# Tuning a nanobody against a *Magnetospirillum* protein

The target is a dinitrogenase iron-molybdenum cofactor biosynthesis domain-containing protein from *Magnetospirillum*, possibly just one domain of it. The binder is a nanobody, numbered sequentially along its chain.

Target sequence: MLDPAPHLKAAFATDSRNWVDADLAWSRHLMVYDVTLGGSDLLHARDYRTGDAADQLAAKLRVLGGCGVLFSTGLSDQTALTLSQAGIFPVVLEQRRPISAVLSRLQTLMRRDPPLWMCRVLRYGAPLHDPL

Starting nanobody: QVQLVESGGGLVQPGGSLRLSCAASGFTFSKAWMYWVRQAPGKGPEWLSHMSGSGSVIKYTDSVKGRFTISRDNAKNTLYLQMNSLKPDDTAVYYCVAFLVSELGDHYWGQGTQVTVSS

Predicted structure:
Amino acid sequence: MLDPAPHLKAAFATDSRNWVDADLAWSRHLMVYDVTLGGSDLLHARDYRTGDAADQLAAKLRVLGGCGVLFSTGLSDQTALTLSQAGIFPVVLEQRRPISAVLSRLQTLMRRDPPLWMCRVLRYGAPLHDPL
Amino acid sequence: QVQLVESGGGLVQPGGSLRLSCAASGFTFSKAWMYWVRQAPGKGPEWLSHMSGSGSVIKYTDSVKGRFTISRDNAKNTLYLQMNSLKPDDTAVYYCVAFLVSELGDHYWGQGTQVTVSS
């Protein structure tokens, strides 16, 4: 019997909507995709105006519920801990990257060689006993 | 080239302690998520612990929580695992693993160090 196909909910902090190019707290957009072996689909897009970053961060954390990973270019240590405690792997990129390129890379990793964090969040064919 | 070299394994009696080290080179250590994974003979790898590059996020599997402590020294490019209250079930090869987040980099595994806990 085949295992269920893996799904990964991936979130992106973005100002441009096309690139991972924002710190989570200050991002103007938060976009969440469902990533599968067959492709990716946008699930949610939320827009945020200039304002109190603390209130927006709390709202963003609620939107991130159920996501396996968040991509941003900036994230405080306290927020990284909060995300990790909620089961969300916090990735901080050193350079901005196209969201499409990150989605494509995630699919490639899911097919061949999922990293340890990805094994923890995926249901598909856990690679080993205790994959994290 | 990425290199991870574990050391500090050996034979120890139940209840004893060991400190494992992992010397890293060939990448920006302070930005890598670091992992300890062990593999007992005839079994699959078991994740034990990991920590973020800054050390702000640390997690443990339940079977080692309270007994093992992960730490890192980013100035020395070294990851550590302090293992206390060792049990025969802790007998395994222990691996240091790095995940490099830049460009969604690959996992890199060390060669492993043997830990044997026996009376």
């Amino acid at each position: 019997m085949l295992d269920p196909a893996p799904h990964l909910k991936a979130a992106f902090a973005t100002d441009s909507r096309n690139w991972v190019d924002a710190d989570l707290a200050w991002s103007r957009h938060l976009m969440v995709y469902d990533v599968t072996l067959g492709g990716s689909d946008l699930l949610h897009a939320r827009d945020y105006r200039t304002g109190d970053a603390a209130d927006q961060l709390a709202a963003k954390l609620r939107v991130l519920g159920g996501c396996g990973v968040l991509f941003s270019t900036g994230l405080s240590d306290q927020t990284a801990l909060t995300l990790s405690q909620a089961g969300i792997f916090p990735v901080v990129l050193e350079q901005r990257r196209p969201i499409s390129a990150v989605l494509s890379r995630l699919q490639t990793l899911m097919r061949r060689d999922p990293p340890l964090w990805m094994c923890r969040v995926l249901r598909y064919g856990a690679p080993l006993h205790d994959p994290l | 080239q990425v290199q991870l070299v574990e050391s500090g394994g050996g034979l120890v009696q139940p209840g004893g302690s060991l400190r494992l080290s992992c010397a890293a080179s060939g990448f920006t250590f302070s930005k890598a998520w670091m992992y300890w994974v062990r593999q007992a003979p005839g079994k699959g790898p078991e994740w034990l612990s990991h920590m973020s590059g800054s050390g702000s996020v640390i997690k443990y599997t339940d079977s080692v929580k309270g007994r093992f402590t992960i730490s890192r020294d980013n100035a020395k490019n070294t990851l550590y695992l302090q293992m206390n209250s060792l049990k025969p079930d802790d007998t395994a090869v222990y691996y240091c693993v790095a995940f490099l987040v830049s460009e969604l980099g690959d996992h890199y595994w060390g060669q492993g160090t043997q830990v044997t806990v026996s009376s």

The site spans target strand residues F71 and F89 to L93, helix residues including D77, R105, L116 and W117, and neighbouring loops. Every structure and binding outcome here is computed, not measured.

Each step mutates the incumbent, the best design so far, and is compared with it. Mutations are always in the nanobody, and target residues are identified as such.

## CDR3 and CDR2

Q: What does H107S do in CDR3?

A: It brings a large predicted loss. H107 packs against target P115 and L116, and serine may be too short to replace it. The variant has no reliable pose.

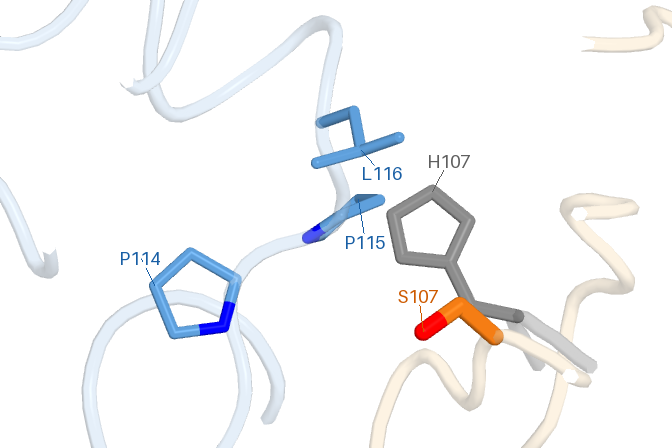
H107S laid onto the earlier pose by target P114, P115 and L116, with the old side chain gray, the new orange and target residues blue. These views use one predicted model apiece and draw its polar contacts as dashes; the discussion ignores those that don't recur across predictions.

Q: How does S54L fare in CDR2?

A: It is predicted to be deleterious. S54 hydrogen-bonds to target D77, which leucine's side chain cannot do. That may be why the model finds no convincing placement.

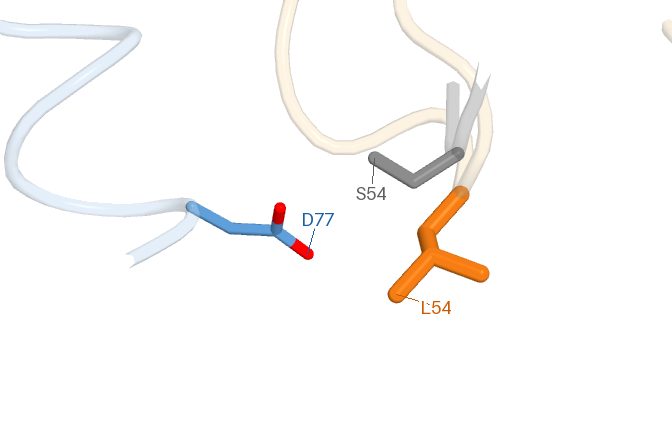
S54L beside target D77.

Q: What follows from V57A+G105A, in CDR2 and CDR3?

A: Predicted affinity decreases sharply, and the pose becomes uncertain. V57 rests on target A80 and S84, while G105 only grazes target R105. Lost packing or lost glycine flexibility could be responsible.

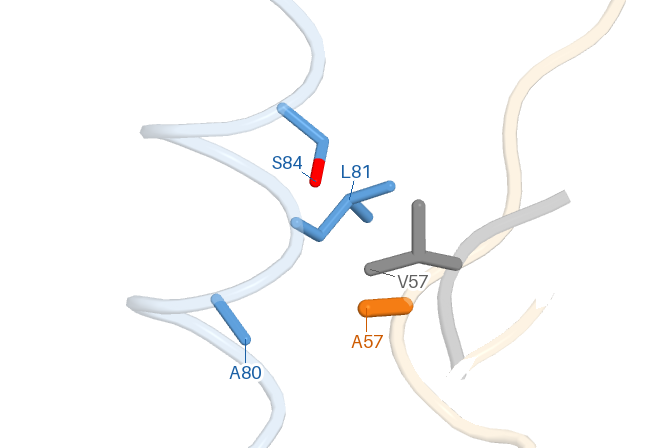
V57A beside target A80, L81 and S84.

Q: What about F99W+S102Q in CDR3?

A: The predicted gain is large, and the pair enters the incumbent. W99 keeps phenylalanine's contacts with target F89, P115 and W117 and adds target V91. S102 had no lasting contact, but Q102 hydrogen-bonds to the backbone of target V92 and E94, packs against target L93 and E94, and bonds through its own backbone to target R97. A broader ring and a longer polar side chain may both help.

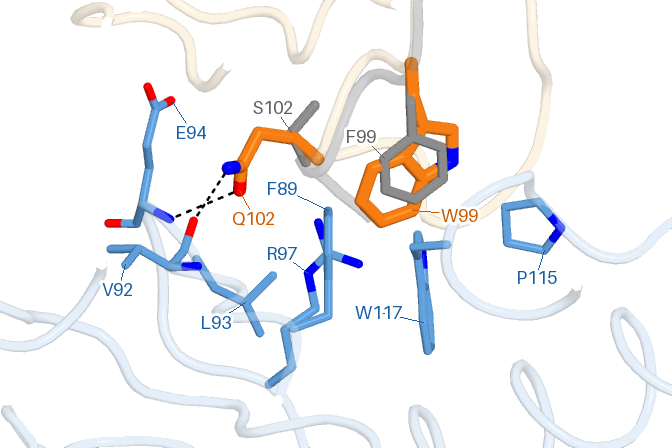
F99W+S102Q among target F89, V92, L93, E94, R97, P115 and W117.

Q: How does S56E+L104S, in CDR2 and CDR3, compare?

A: It is far inferior by the score, with no dependable pose. S56 hydrogen-bonds to target D77, which could repel glutamate. L104 bonds to target R105 through its backbone, as serine could too, so any cost there may come from losing hydrophobic bulk.

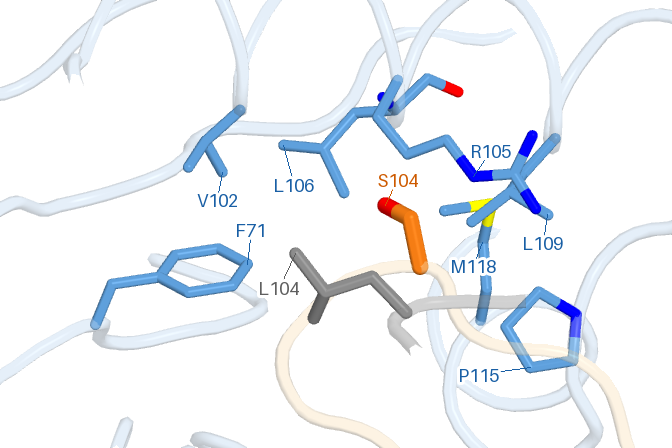
L104S laid onto the earlier pose near target F71, V102, R105 and L109.

Q: What is the effect of K59R+L104K in the same loops?

A: The predicted effect is strongly negative, and placement is again uncertain. K59 hydrogen-bonds to the backbone of target S84 and lies near the like-charged target R120. Arginine preserves that charge, whereas K104 introduces a new one near target R105, making it the likelier culprit.

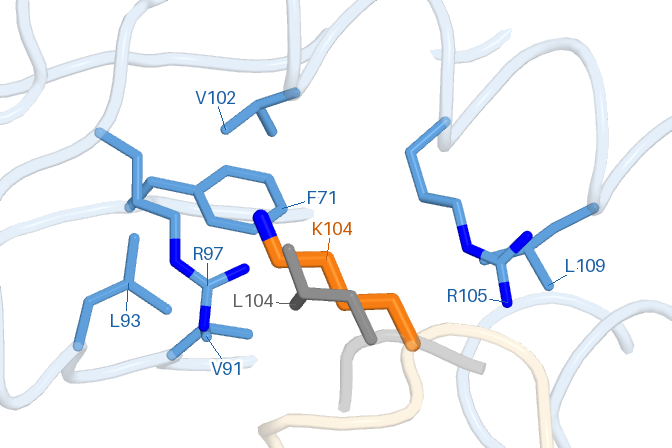
L104K laid onto the earlier pose near target F71, L93, R97 and R105.

## Around target L116, D77 and E94

Q: What happens with Y35R+H50K, in CDR1 and CDR2?

A: Predicted affinity falls steeply, and the nanobody adopts a different pose. Y35 had packed on target L116, with H50 skimming target F89 and R120. Now R35 hydrogen-bonds to the backbone of target P131 and L132, and K50 forms a salt bridge with target D130. These bonds to the target's tail apparently cannot replace the original fit.

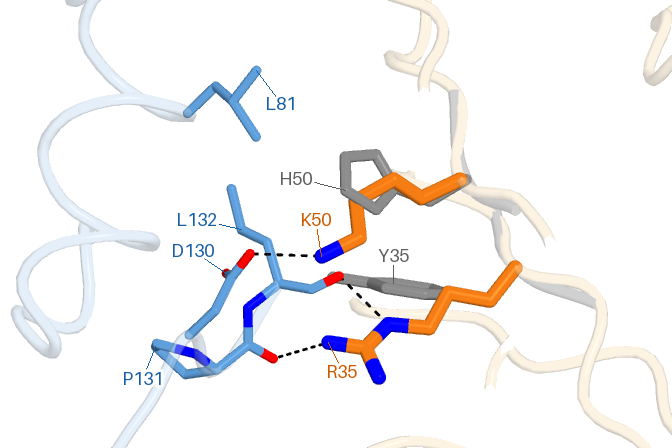
Y35R+H50K near target D130, P131 and L132, with the old binder laid onto the new pose.

Q: How does Y35W+S56D fare?

A: It is predicted to be strongly deleterious. W35 adds target F89 and W117 to the contact with target L116, but D56 trades a hydrogen bond to target D77 for like-charge proximity. Repulsion is plausible, though the larger ring might also crowd the interface.

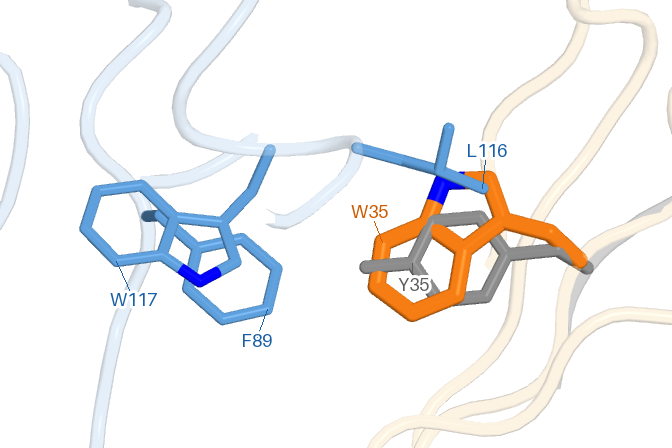
Y35W beside target F89, L116 and W117.

Q: What does Q102N+H107W do in CDR3?

A: A large predicted loss results, without a trustworthy pose. Asparagine may fall short of the backbone of target V92 and E94. Tryptophan may be too bulky where H107 packs on target P115 and L116 and hydrogen-bonds to the latter's backbone.

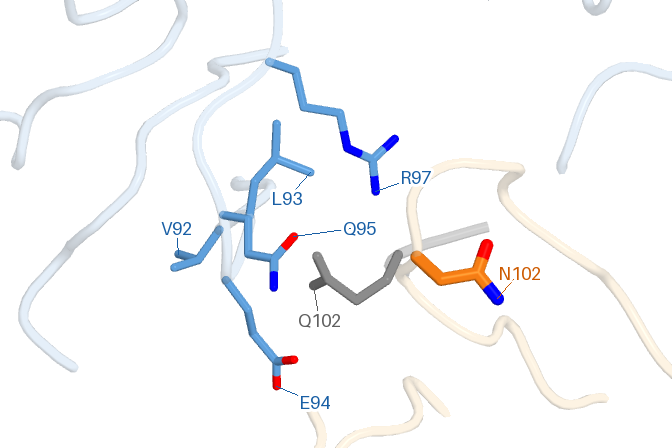
Q102N laid onto the earlier pose along target V92 to Q95 and R97.

Q: And S54N+V97D, in CDR2 and CDR3?

A: The predicted effect is very negative, with no settled pose. S54 only brushes target D77 in this incumbent, while V97 packs on target L116. Burying a carboxylate against that leucine seems the greater liability.

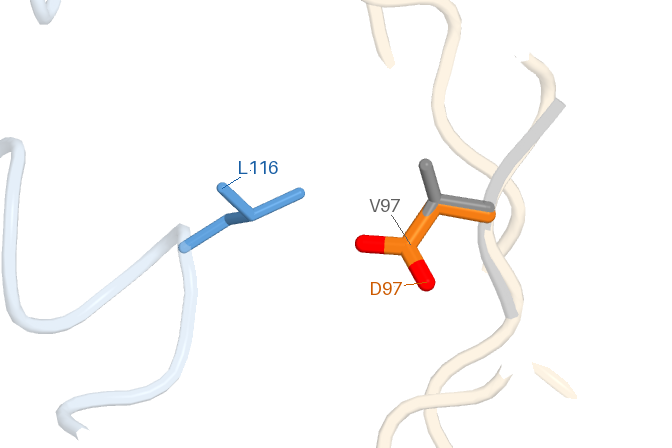
V97D laid onto the earlier pose beside target L116.

Q: What does S56A do by itself?

A: It is predicted to be beneficial and joins the incumbent. A56 gives up serine's hydrogen bond to target D77 but still packs there, and S54 regains its own bond to that aspartate. A small, uncharged neighbour may let S54 sit better.

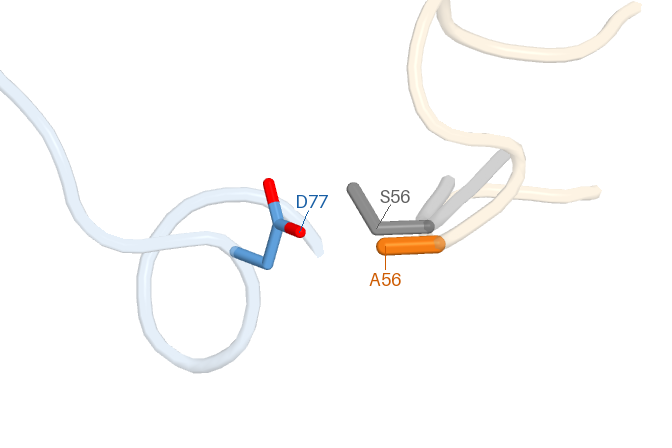
S56A beside target D77.

Q: What does Y35A do by itself?

A: Predicted affinity drops greatly, and no reliable pose emerges. Removing the ring that covers target L116 probably leaves a gap in the hydrophobic packing.

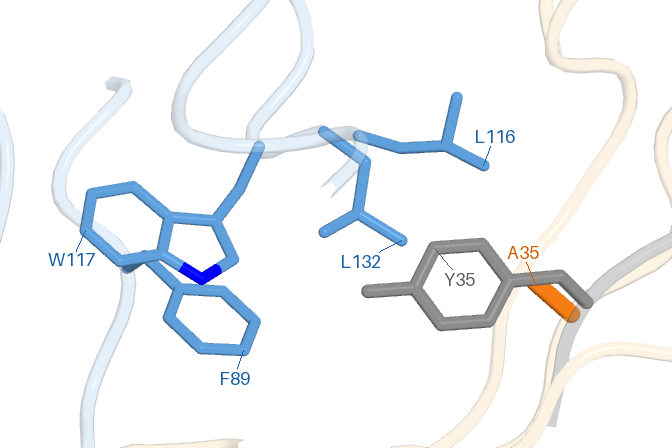
Y35A near target F89, L116, W117 and L132.

Q: How does A56S+D106N compare?

A: It is predicted to be neutral, so the incumbent stays. S56 recovers its hydrogen bond to target D77. In CDR3, N106 replaces like-charge proximity to target D113 with packing and a bond to its backbone. That may offset the reversal of the favorable S56A.

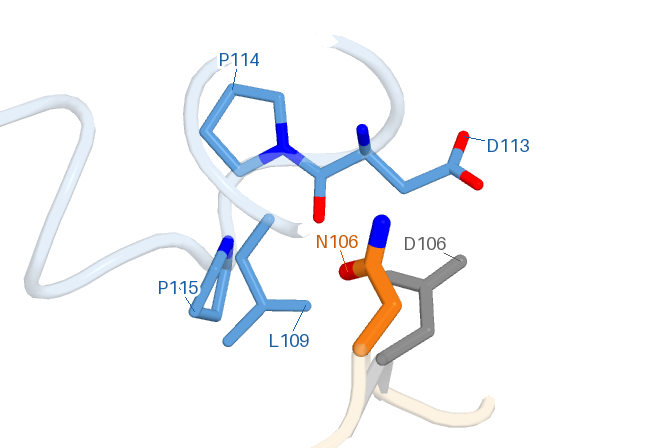
D106N near target L109, D113, P114 and P115.

## The target's strand and the loop around P115

Q: What follows from W33F+Q102V, in CDR1 and CDR3?

A: The pair is much inferior by the score. F33 keeps target F89 but loses target P90. Valine at 102 retains only its backbone bond to target R97, giving up glutamine's bonds and packing along target V92 to E94. Nearby contacts also shift, and either mutation could contribute.

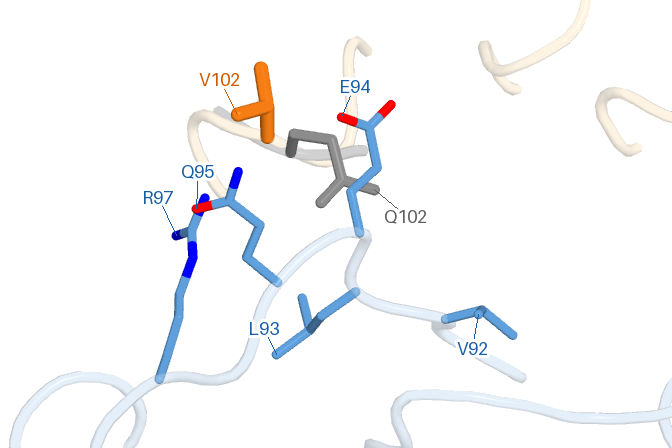
Q102V along target V92 to Q95 and R97.

Q: How does V101P+H107D fare in CDR3?

A: Predicted affinity increases greatly, and both mutations are carried forward. P101, like valine, only skims the target strand around V91 and V92. D107 keeps the packing on target P115 and the bond to the backbone of target L116, but stops packing on that leucine. The contacts do not explain the gain, though proline might stiffen the loop helpfully.

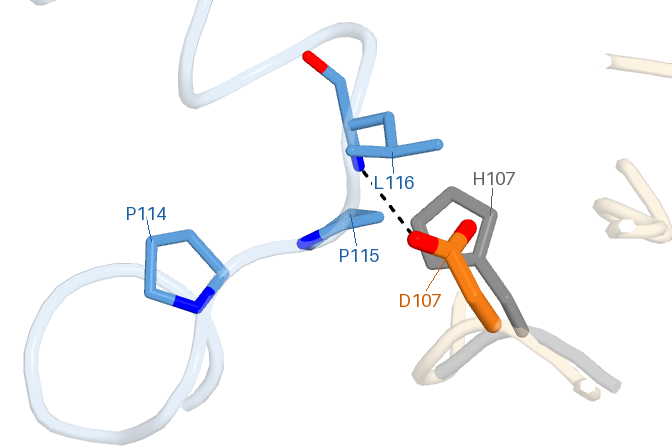
H107D beside target P114, P115 and L116.

Q: What is the effect of K59R+G105D?

A: There is little predicted change, and the incumbent stands. R59 hydrogen-bonds to the backbone of target S84, and D105 forms a salt bridge with target R105, which glycine hardly touched. Shedding water may cost as much as these bonds return.

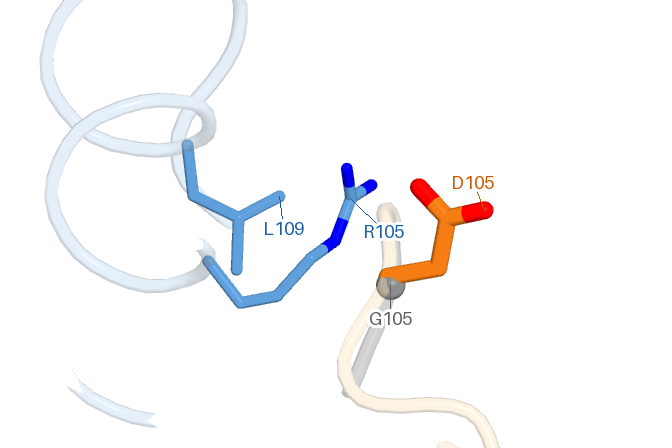
G105D beside target R105 and L109.

Q: What about Y35F+D106E?

A: The predicted effect is about nil, so neither is kept. F35 still packs on target L116, suggesting that tyrosine's hydroxyl is dispensable, and nanobody V37 now packs there too. E106 reaches target D113, which aspartate only grazed, but the added packing brings like charges together.

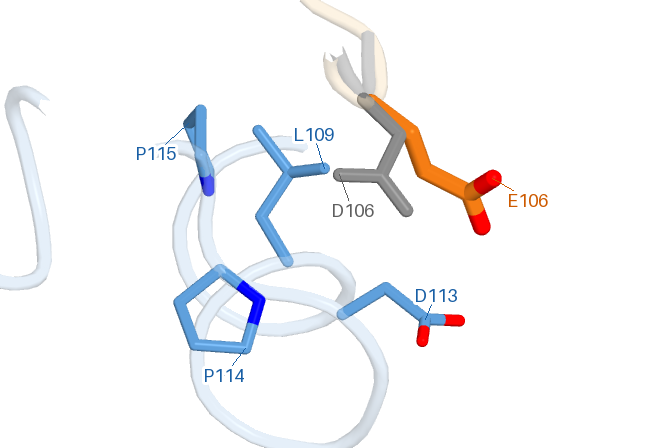
D106E near target L109, D113, P114 and P115.

## What this target wants

The best design carries S56A+F99W+V101P+S102Q+H107D. It is far superior to the start by the score, with a confidently predicted interface.

Final nanobody: QVQLVESGGGLVQPGGSLRLSCAASGFTFSKAWMYWVRQAPGKGPEWLSHMSGSGAVIKYTDSVKGRFTISRDNAKNTLYLQMNSLKPDDTAVYYCVAWLPQELGDDYWGQGTQVTVSS

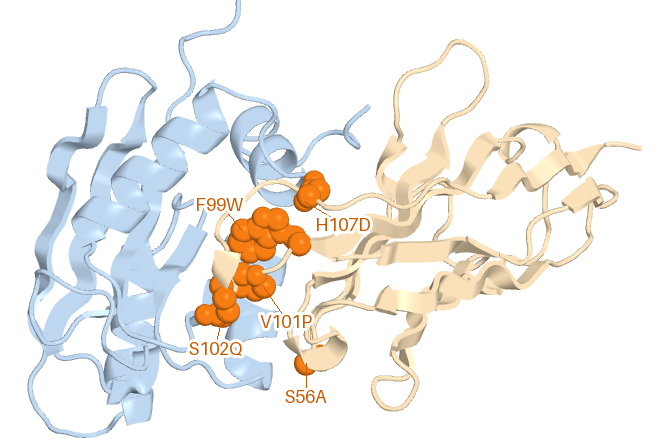
The final complex, target pale blue and nanobody pale orange, with changed side chains as orange spheres.

The predictions favor hydrophobic cover over target F89, P90, P115, L116 and W117, supplied by nanobody W33, V97, W99 and tyrosine or phenylalanine at 35. They also favor leucine at 104, against target F71, L93 and V102, and valine at 57, against target A80, L81 and S84.

Among polar contacts, they favor glutamine at 102 to reach the target backbone, serine at 54 for target D77 with alanine beside it at 56, and aspartate at 107 together with proline at 101. Nanobody K31 keeps its salt bridge to target E94, though no step tests it.

The predictions disfavor alanine at 35, leucine at 54 and serine at 107. With less certainty, since these mutations come in pairs, they disfavor acids at 56 or 97, arginine at 35, serine or lysine at 104, and shorter side chains at 102. Extra polar bonds at 59, 105 and 106 bring no net predicted gain in the combinations tried.